The target was a phage tail assembly protein from Enterobacteriaceae.

Target sequence: MAQDYHHGVRVVEINEGKRGKTEIAEIVLRKPQSGALRGTRLQAIMDMDVGAMMTIIPRISTPALTAQEMAEMDPADLTALSVEVVTFLLKKSVLAGLPTA

Starting antibody Fv (HC is the VH chain, LC the VL chain, each numbered sequentially from its first residue): VH: QVQLVQSGAEVKKPGSSVKVSCKASGYTFTIFSINWVRQAPGQGLEWMGRVFPDGSRTDYAEKFKKRVTITADKSTSTAYMELSSLRSEDTAVYYCARRSDDGSYLLYWGQGTLVTVSS VL: EIVLTQSPDFQSVTPKEKVTITCSANSAIKYLYWYQQKPDQSPKLWVHGATNLASGVPSRFSGSGSGTDFTLTINSLEAEDAATYYCHHYSTSSQTFGGGTKVEIK

In silico complex, binder last:
């Protein structure tokens, strides 16, 4: 089902997440405000640059991930989170598809 | 310290609605969802749903989705659960609960609100 | 939809004896938790990640299992362990509790 993009949290299933003995089953991403983007470039985020993602994801995640946890993250989990970050930055009309000719 | 404080017990007639409140304190309310779990007398626990307090997402258990509305008010740090078209089998203690900081298990629980539905 | 089936529904056990509680899922699950609940109280987390005791839980408790079959064990029952125990599954879209196992001191 399509999810409302305007004011979303995005809940991402995490397959290889742990903090000590506690399994991290999900990470909730909040819609980033402009302050969460500082120190990154919008184009790097749109390109799913790993460095940009390692910067922005800890700022908007619950649980709040550490830099080491980002560096050790399973690549498939990182990709899933990164897709949702990009989705937050897209306008609703872009997500709805192509313009008609 | 995290606290969840619920509204008081209610007695309702069949066919009416009830709205239970859950006031959160001791953390940033918007970071964590609030879950609602009920327990009929002598029975087990049933998850009803959860709300993310910015109001953008609510997940409902299939059993309840047609009759329950779960909401949150960020300005008062309060979540609400409203159950409509009450029946006698809705007599239960209703709990709100929040996950732990790190894990997905429910760590912080309200004191429970008894809702009695009788004709 | 995940369904958790606990067994038995009820046990009356002599002090110091072993208690075994099972929780079976209708399909494989990754995240299972156990809660203890005493009368007129909110549930308390008891075991997380199937095997890890929550803070303050006595070492006489242990959790085990994976996939579809999980067990909570009390190796030597104490009076304060009389309670109802629930297994719980958490996923990104839903949560499910088992029906509970009430444990009494004989």
């Amino acid at each position: 089902m399509a999810q409302d993009y305007h004011h979303g949290v995005r809940v991402v299933e995490i397959n290889e997440g742990k903090r000590g003995k506690t399994e991290i089953a999900e990470i909730v991403l909040r819609k980033p405000q402009s302050g969460a983007l500082r120190g990154t470039r919008l184009q790097a985020i749109m390109d799913m640059d790993v460095g940009a993602m390692m910067t922005i994801i800890p700022r908007i995640s619950t649980p709040a991930l550490t830099a080491q946890e980002m560096a050790e993250m399973d690549p498939a989990d990182l990709t899933a989170l990164s897709v949702e970050v990009v989705t937050f930055l897209l306008k609703k009309s872009v997500l709805a598809g192509l313009p008609t000719a | 310290q995290v606290q969840l404080v619920q509204s008081g017990a209610e007695v309702k007639k069949p066919g009416s609605s009830v709205k239970v409140s859950c006031k959160a304190s001791g953390y940033t309310f918007t970071i964590f969802s609030i879950n609602w779990v009920r327990q009929a007398p002598g029975q087990g626990l049933e998850w009803m749903g959860r709300v993310f307090p910015d109001g953008s997402r609510t997940d409902y258990a299939e059993k309840f989705k047609k009759r329950v509305t779960i909401t949150a008010d960020k300005s008062t740090s309060t979540a609400y659960m409203e159950l409509s078209s009450l029946r006698s089998e809705d007599t239960a203690v209703y709990y709100c609960a929040r996950r732990s900081d790190d894990g997905s298990y429910l760590l912080y629980w309200g004191q429970g609100t008894l809702v009695t539905v009788s004709s | 939809e995940i369904v958790l089936t606990q067994s038995p529904d009820f046990q009356s056990v002599t002090p110091k004896e072993k208690v075994t509680i099972t929780c079976s899922a209708n399909s494989a699950i990754k995240y299972l938790y156990w809660y203890q609940q005493k009368p007129d109280q909110s549930p308390k987390l008891w075991v997380h990640g199937a095997t890890n005791l929550a803070s303050g839980v006595p070492s006489r408790f242990s959790g085990s299992g994976s996939g579809t079959d999980f067990t909570l064990t009390i190796n030597s029952l104490e009076a304060e362990d009389a309670a109802t125990y629930y297994c719980h599954h958490y996923s990104t879209s839903s949560q499910t509790f088992g029906g509970g196992t009430k444990v009494e001191i004989k």

The structures, contacts and binding outcomes below all came from computational models, and none has been checked by experiment.

## Trial 1: HC R57->L/LC T92->V

HC R57, in CDR-H2, packed on target V11. LC T92, in CDR-L3, packed on target V11 and E13. Swapped into the starting design, the HC R57->L/LC T92->V edits were predicted to boost binding to the target, and both were carried forward into a new parent. HC L57 packed on target H7 and V9, while LC V92 kept the contacts of the threonine. Neighboring HC S56 lost its packing on target G8 and its side-chain H-bond to the backbone of V9. A likely reason for the gain is that two apolar side chains suited a valine-rich patch better, though the trial did not separate their effects.

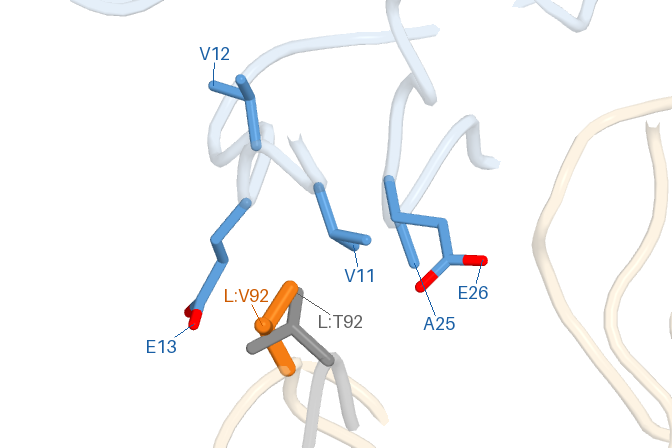
Close-up of LC T92->V near target V11, V12, E13, A25 and E26, with the old side chain in gray, the new one in orange and the target's residues in blue. Each close-up shows one of several predicted models, with close polar atoms joined by dashes; the text counts only contacts that most of the models share.

## Trial 2: HC S104->R/LC S91->R

HC S104, in CDR-H3, made only slight contact with target E23 and A25. LC S91, in CDR-L3, had no lasting contact with the target. Carrying HC S104->R/LC S91->R, the binder was predicted to bind far worse than the parent, which was kept unchanged. The model could not place either arginine with confidence, so no salt bridge to the nearby target acids could be relied on. The bulk of two long side chains in place of two small ones was probably hard to accommodate, but the share of each edit is unknown.

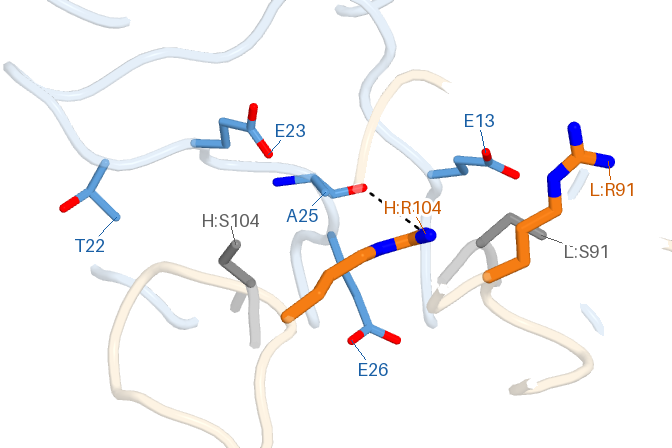
Close-up of HC S104->R and LC S91->R near target E13, T22, E23, A25 and E26.

## Trial 3: HC F32->L

HC F32, in CDR-H1, packed on target T62. The binder with HC F32->L was expected to bind the target less avidly than the parent, and the edit was dropped. HC L32 kept only a faint contact with T62. Other contacts appeared, with HC I31 packing on target V28 and R30 and LC N52 on K21, yet they did not make up the difference. The smaller side chain, lacking an aromatic ring, probably covered T62 less well.

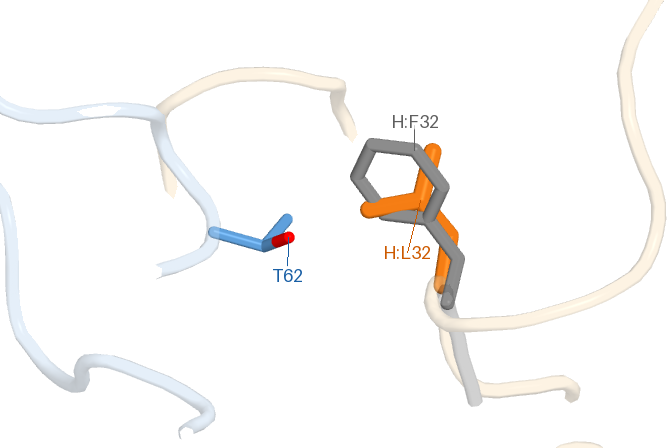
Close-up of HC F32->L near target T62.

## Trial 4: HC F32->E/HC L57->K

The same phenylalanine, still packed on target T62, was changed together with HC L57, which packed on target H7 and V9. Introduced into this binder, HC F32->E/HC L57->K was predicted to be a setback for binding, and the parent stood. HC E32 still packed on T62, and HC K57 packed on V9 and V11. HC R99 gained side-chain H-bonds to the backbones of E26 and T62, and the backbones of HC S104 and target E23 paired, while LC Y90 lost its packing on A25. The likely cost was putting charge where uncharged side chains had been packed, but the two edits cannot be told apart.

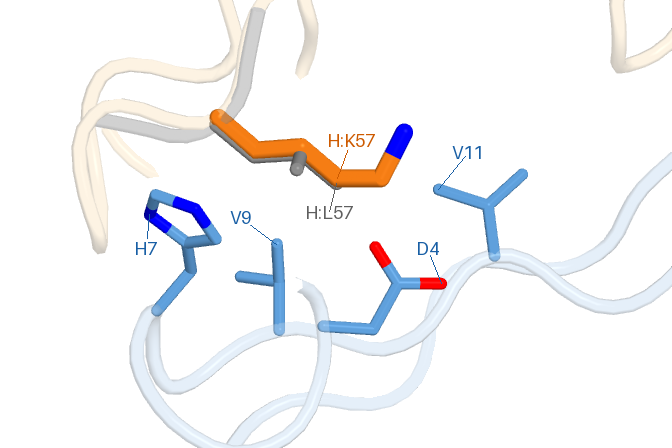
Close-up of HC L57->K near target D4, H7, V9 and V11.

## Trial 5: HC I31->L/LC S93->G

HC I31, in CDR-H1, packed on target T62. LC S93, in CDR-L3, had no steady contact with the target. Swapped into the parent, the HC I31->L/LC S93->G edits were predicted to boost binding to the target, and both were carried forward. HC L31 now packed on target R30 instead of T62, and LC G93 still made no steady contact. LC N52 gained packing on K21, while LC Y90 lost its packing on E26. These mixed changes do not clearly explain the gain, nor do they show which edit was responsible.

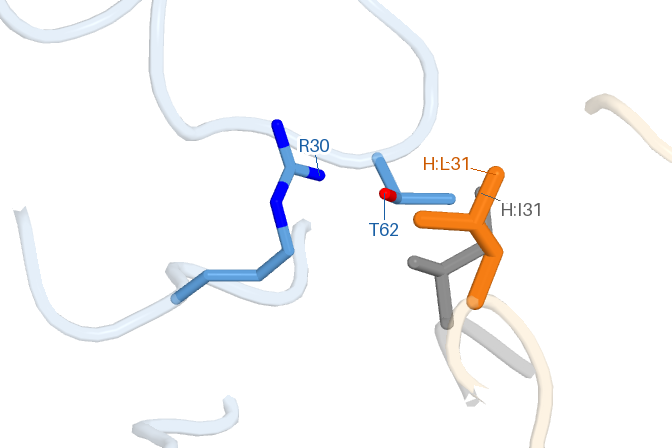
Close-up of HC I31->L near target R30 and T62.

## Trial 6: LC V92->D

LC V92, kept since the first trial, packed on target V11 and E13. Carrying LC V92->D, the binder was predicted to bind worse than the parent, and the valine stayed. The backbone of LC D92 formed an H-bond to E13, but its side chain placed a negative charge close to that acid. LC K30 gained a salt bridge with target E16, LC Y31 a side-chain H-bond to the backbone of N15, and HC G103 a backbone pairing with E26. LC N52 lost its H-bond and packing at K21. Repulsion between like charges, along with the lost apolar packing, probably outweighed the new contacts.

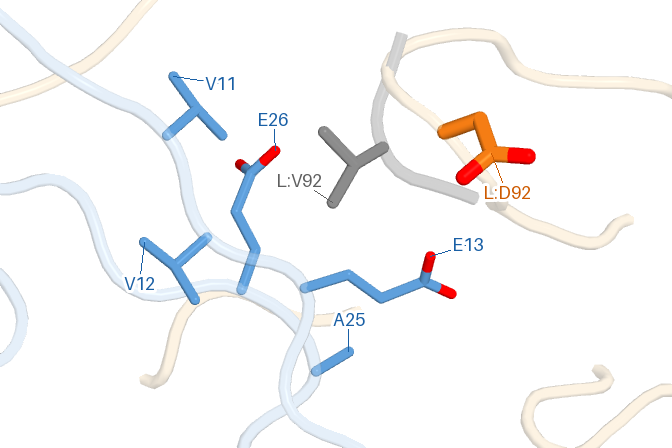
Close-up of LC V92->D near target V11, V12, E13, A25 and E26.

## Trial 7: HC L57->M/LC Y90->D

HC L57 packed on target H7 and V9. LC Y90, in CDR-L3, packed on A25 and formed a side-chain H-bond with E26. The binder with HC L57->M/LC Y90->D was expected to bind the target far less avidly than the parent, and neither edit was kept. HC M57 packed on Q3, H7 and V11, but LC D90 had no steady contact. New contacts from HC R99 to E26, HC D102 to T22 and HC G103 to A25 did not compensate. Replacing a large aromatic residue with a small acid near target E26 is a plausible cause, although the methionine may have contributed.

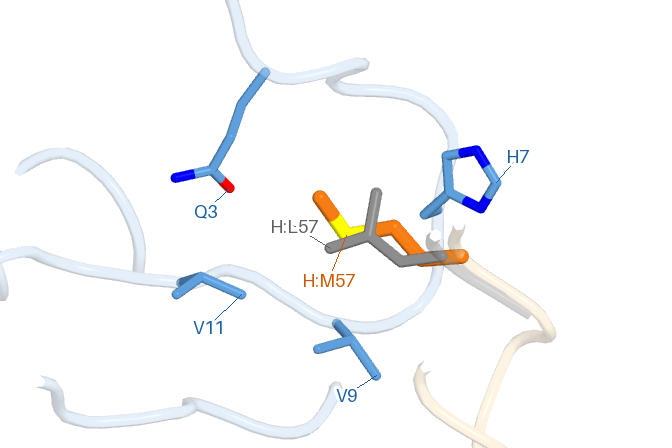
Close-up of HC L57->M near target Q3, H7, V9 and V11.

## Trial 8: LC H48->L/LC V92->F

LC H48, a framework residue, lightly touched target K21 and T22. LC V92 packed on V11 and E13. Introduced into this binder, LC H48->L/LC V92->F was predicted to be a setback for binding, so the parent was retained. LC L48 packed on T22, LC F92 reached V12 as well as V11 and E13, and LC Y33 gained an H-bond to E23. Since contacts were added rather than lost, they do not explain the decline.

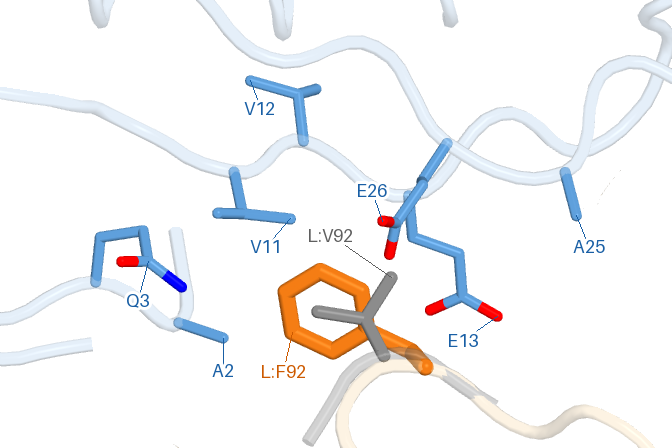
Close-up of LC V92->F near target A2, Q3, V11, V12, E13, A25 and E26.

## Trial 9: HC Y105->F/LC V92->Y

HC Y105, in CDR-H3, brushed against target T22, and LC V92 again packed on V11 and E13. Swapped into the parent, the HC Y105->F/LC V92->Y edits were predicted to leave binding about the same, and they were not carried forward. HC F105 packed on T22, LC Y92 added contact with M1, and LC Y90 regained packing on E26. The extra contacts brought no predicted advantage, and any opposing effects of the two edits would be hidden here.

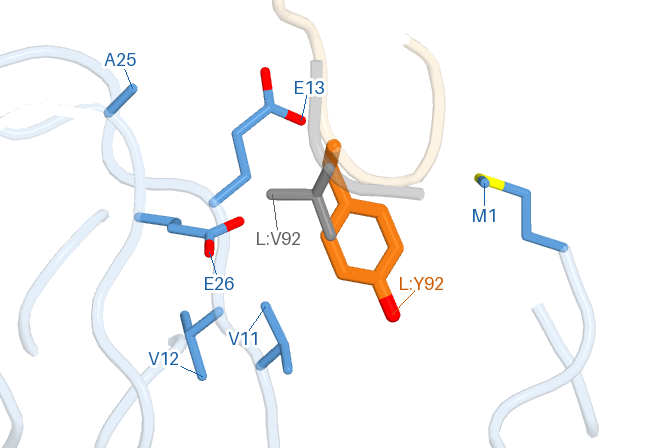
Close-up of LC V92->Y near target M1, V11, V12, E13, A25 and E26.

## Trial 10: LC Y33->D

LC Y33, in CDR-L1, had no steady contact with the target in the parent. Carrying LC Y33->D, the binder was predicted to bind worse than the parent, and the tyrosine stayed. LC D33 made no steady contact either, and LC Y90 gained packing on E26, so the contacts do not account for the loss. A new negative charge on a side of the binder that faces target acids may have been unfavorable.

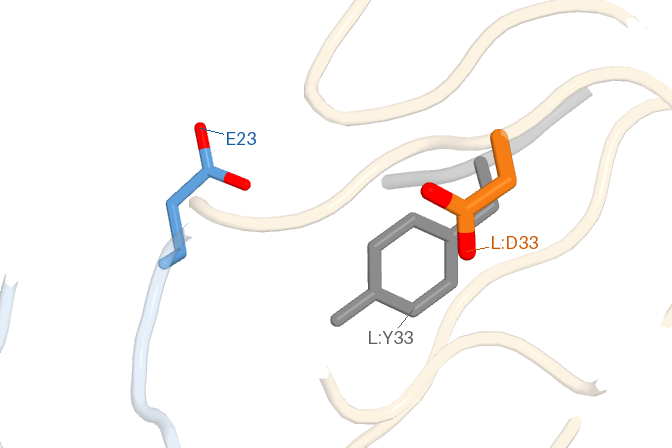
Close-up of LC Y33->D near target E23.

## Trial 11: HC F32->Y

HC F32 packed on target T62. The binder with HC F32->Y was expected to bind the target more avidly than the parent, and the tyrosine was carried forward. HC Y32 packed on T62 just as the phenylalanine had. The ring was preserved and a polar hydroxyl added, which may suit this threonine, but no new contact confirmed that explanation.

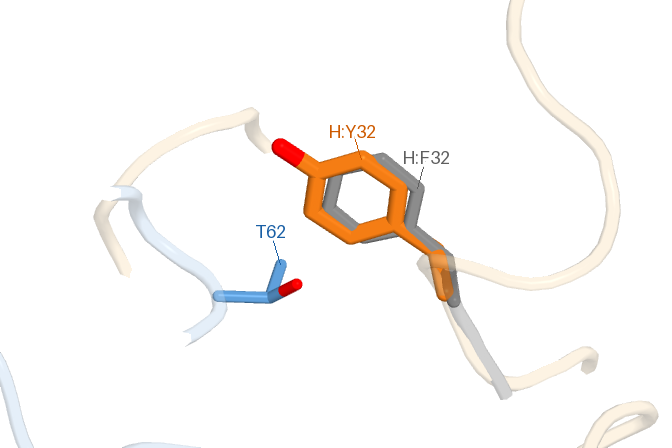
Close-up of HC F32->Y near target T62.

## Trial 12: HC Y105->I

HC Y105 made a light contact with target T22. Introduced into this binder, HC Y105->I was predicted to be a setback for binding, and the parent was left as it was. HC I105 had no steady contact, while the backbone of LC G49 gained an H-bond to E23. Loss of the aromatic ring is the likely reason.

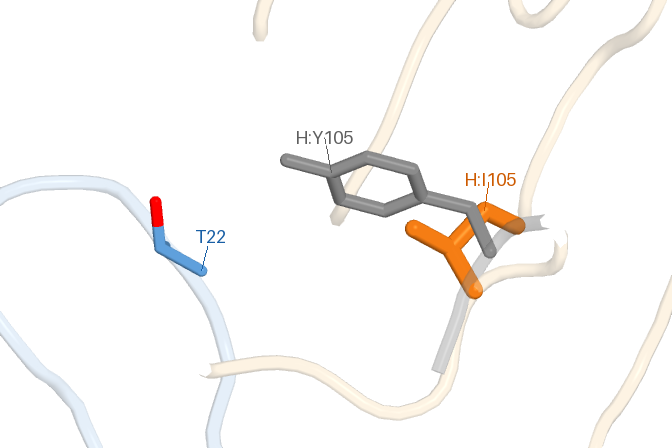
Close-up of HC Y105->I near target T22.

## Trial 13: HC G55->L/HC D101->H

HC G55, in CDR-H2, formed a backbone H-bond to target H7. HC D101, in CDR-H3, only grazed P63. Swapped into the parent, the HC G55->L/HC D101->H edits were predicted to impair binding severely, and neither was kept. Neither new side chain could be placed with confidence. Leucine's bulk probably fitted poorly where glycine had sat close to the target, but the histidine's part is unresolved.

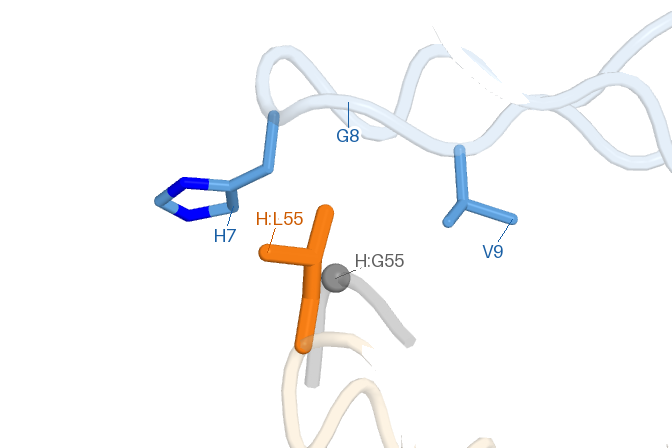
Close-up of HC G55->L near target H7, G8 and V9.

## Trial 14: HC R99->Y/LC Y31->F

HC R99, in CDR-H3, formed a salt bridge with target E26. LC Y31, in CDR-L1, made a side-chain H-bond to the backbone of I14 and packed on E23 and A25. Carrying HC R99->Y/LC Y31->F, the binder was predicted to bind far worse than the parent, which was kept. HC Y99 had no steady contact, and LC F31 packed only on E23. HC D102 and HC S104 gained contacts at T22 and E23, while packing of HC D54 on V9 and HC D102 on R19 disappeared. The loss of a positive charge opposite E26 and of a hydroxyl that had bonded to I14 probably both mattered, in unknown proportion.

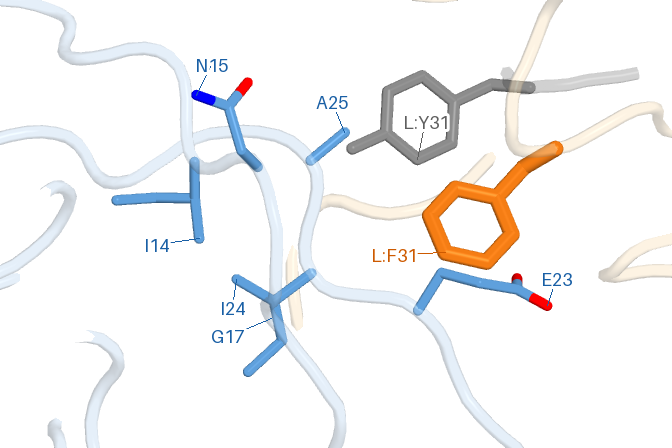
Close-up of LC Y31->F near target I14, N15, G17, E23, I24 and A25.

## Trial 15: HC D54->I/HC L57->Q

HC D54, in CDR-H2, packed on target V9, and HC L57 packed on H7 and V9. The binder with HC D54->I/HC L57->Q was expected to bind the target less avidly than the parent, and both edits were dropped. HC I54 packed on G8, V9 and R30. HC Q57 formed a side-chain H-bond to the backbone of V9 and packed there, but no longer on H7. The backbone H-bond from HC G55 to H7 was also lost, and this weaker hold on H7 may explain the result.

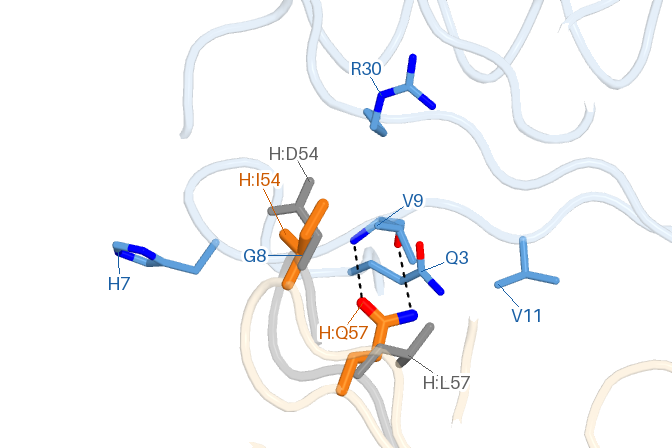
Close-up of HC D54->I and HC L57->Q near target Q3, H7, G8, V9, V11 and R30.

## Final design

The best design was the parent set in trial 11. It carried HC I31->L, HC F32->Y, HC R57->L, LC T92->V and LC S93->G, and was predicted to bind far better than the starting design.

Final design: VH: QVQLVQSGAEVKKPGSSVKVSCKASGYTFTLYSINWVRQAPGQGLEWMGRVFPDGSLTDYAEKFKKRVTITADKSTSTAYMELSSLRSEDTAVYYCARRSDDGSYLLYWGQGTLVTVSS VL: EIVLTQSPDFQSVTPKEKVTITCSANSAIKYLYWYQQKPDQSPKLWVHGATNLASGVPSRFSGSGSGTDFTLTINSLEAEDAATYYCHHYSVGSQTFGGGTKVEIK

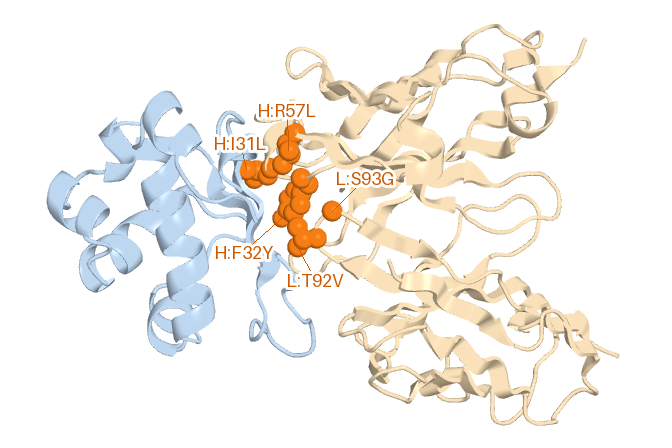
The whole final complex, with the target in pale blue, the binder in pale orange and the side chains that differ from the start as orange spheres.

## What this target wants from a binder

The predictions favored a charged core ringed by apolar and aromatic contacts. HC R50 and HC R99 formed salt bridges with target E26, and HC D102 formed one with R19. Replacing HC R99 was part of a large predicted loss; the other two were never varied. LC Y90 also bonded to E26, and an acid there was part of another large loss.

Position 32 of HC gave the clearest lesson: against T62, tyrosine was favored over phenylalanine, and phenylalanine over leucine. At HC 57, near H7 and V9, leucine was in every improved design, while lysine, methionine and glutamine each appeared in worse ones, always alongside a second edit. HC F52 packed on V11 and V28 throughout and was not tested.

On LC, position 92 favored a modest apolar side chain near V11 and E13. Aspartate alone was worse there, and larger aromatics brought no predicted gain in their paired trials. LC Y31 and LC N52 reached the target's backbone through polar side chains, which makes them sensible to keep. Tyrosine was favored over aspartate at LC 33 and over isoleucine at HC 105.

The predictions advise against adding negative charge near E13, E23 and E26. They also caution against bulk at HC G55, HC S104 and LC S91, although those warnings come from paired edits.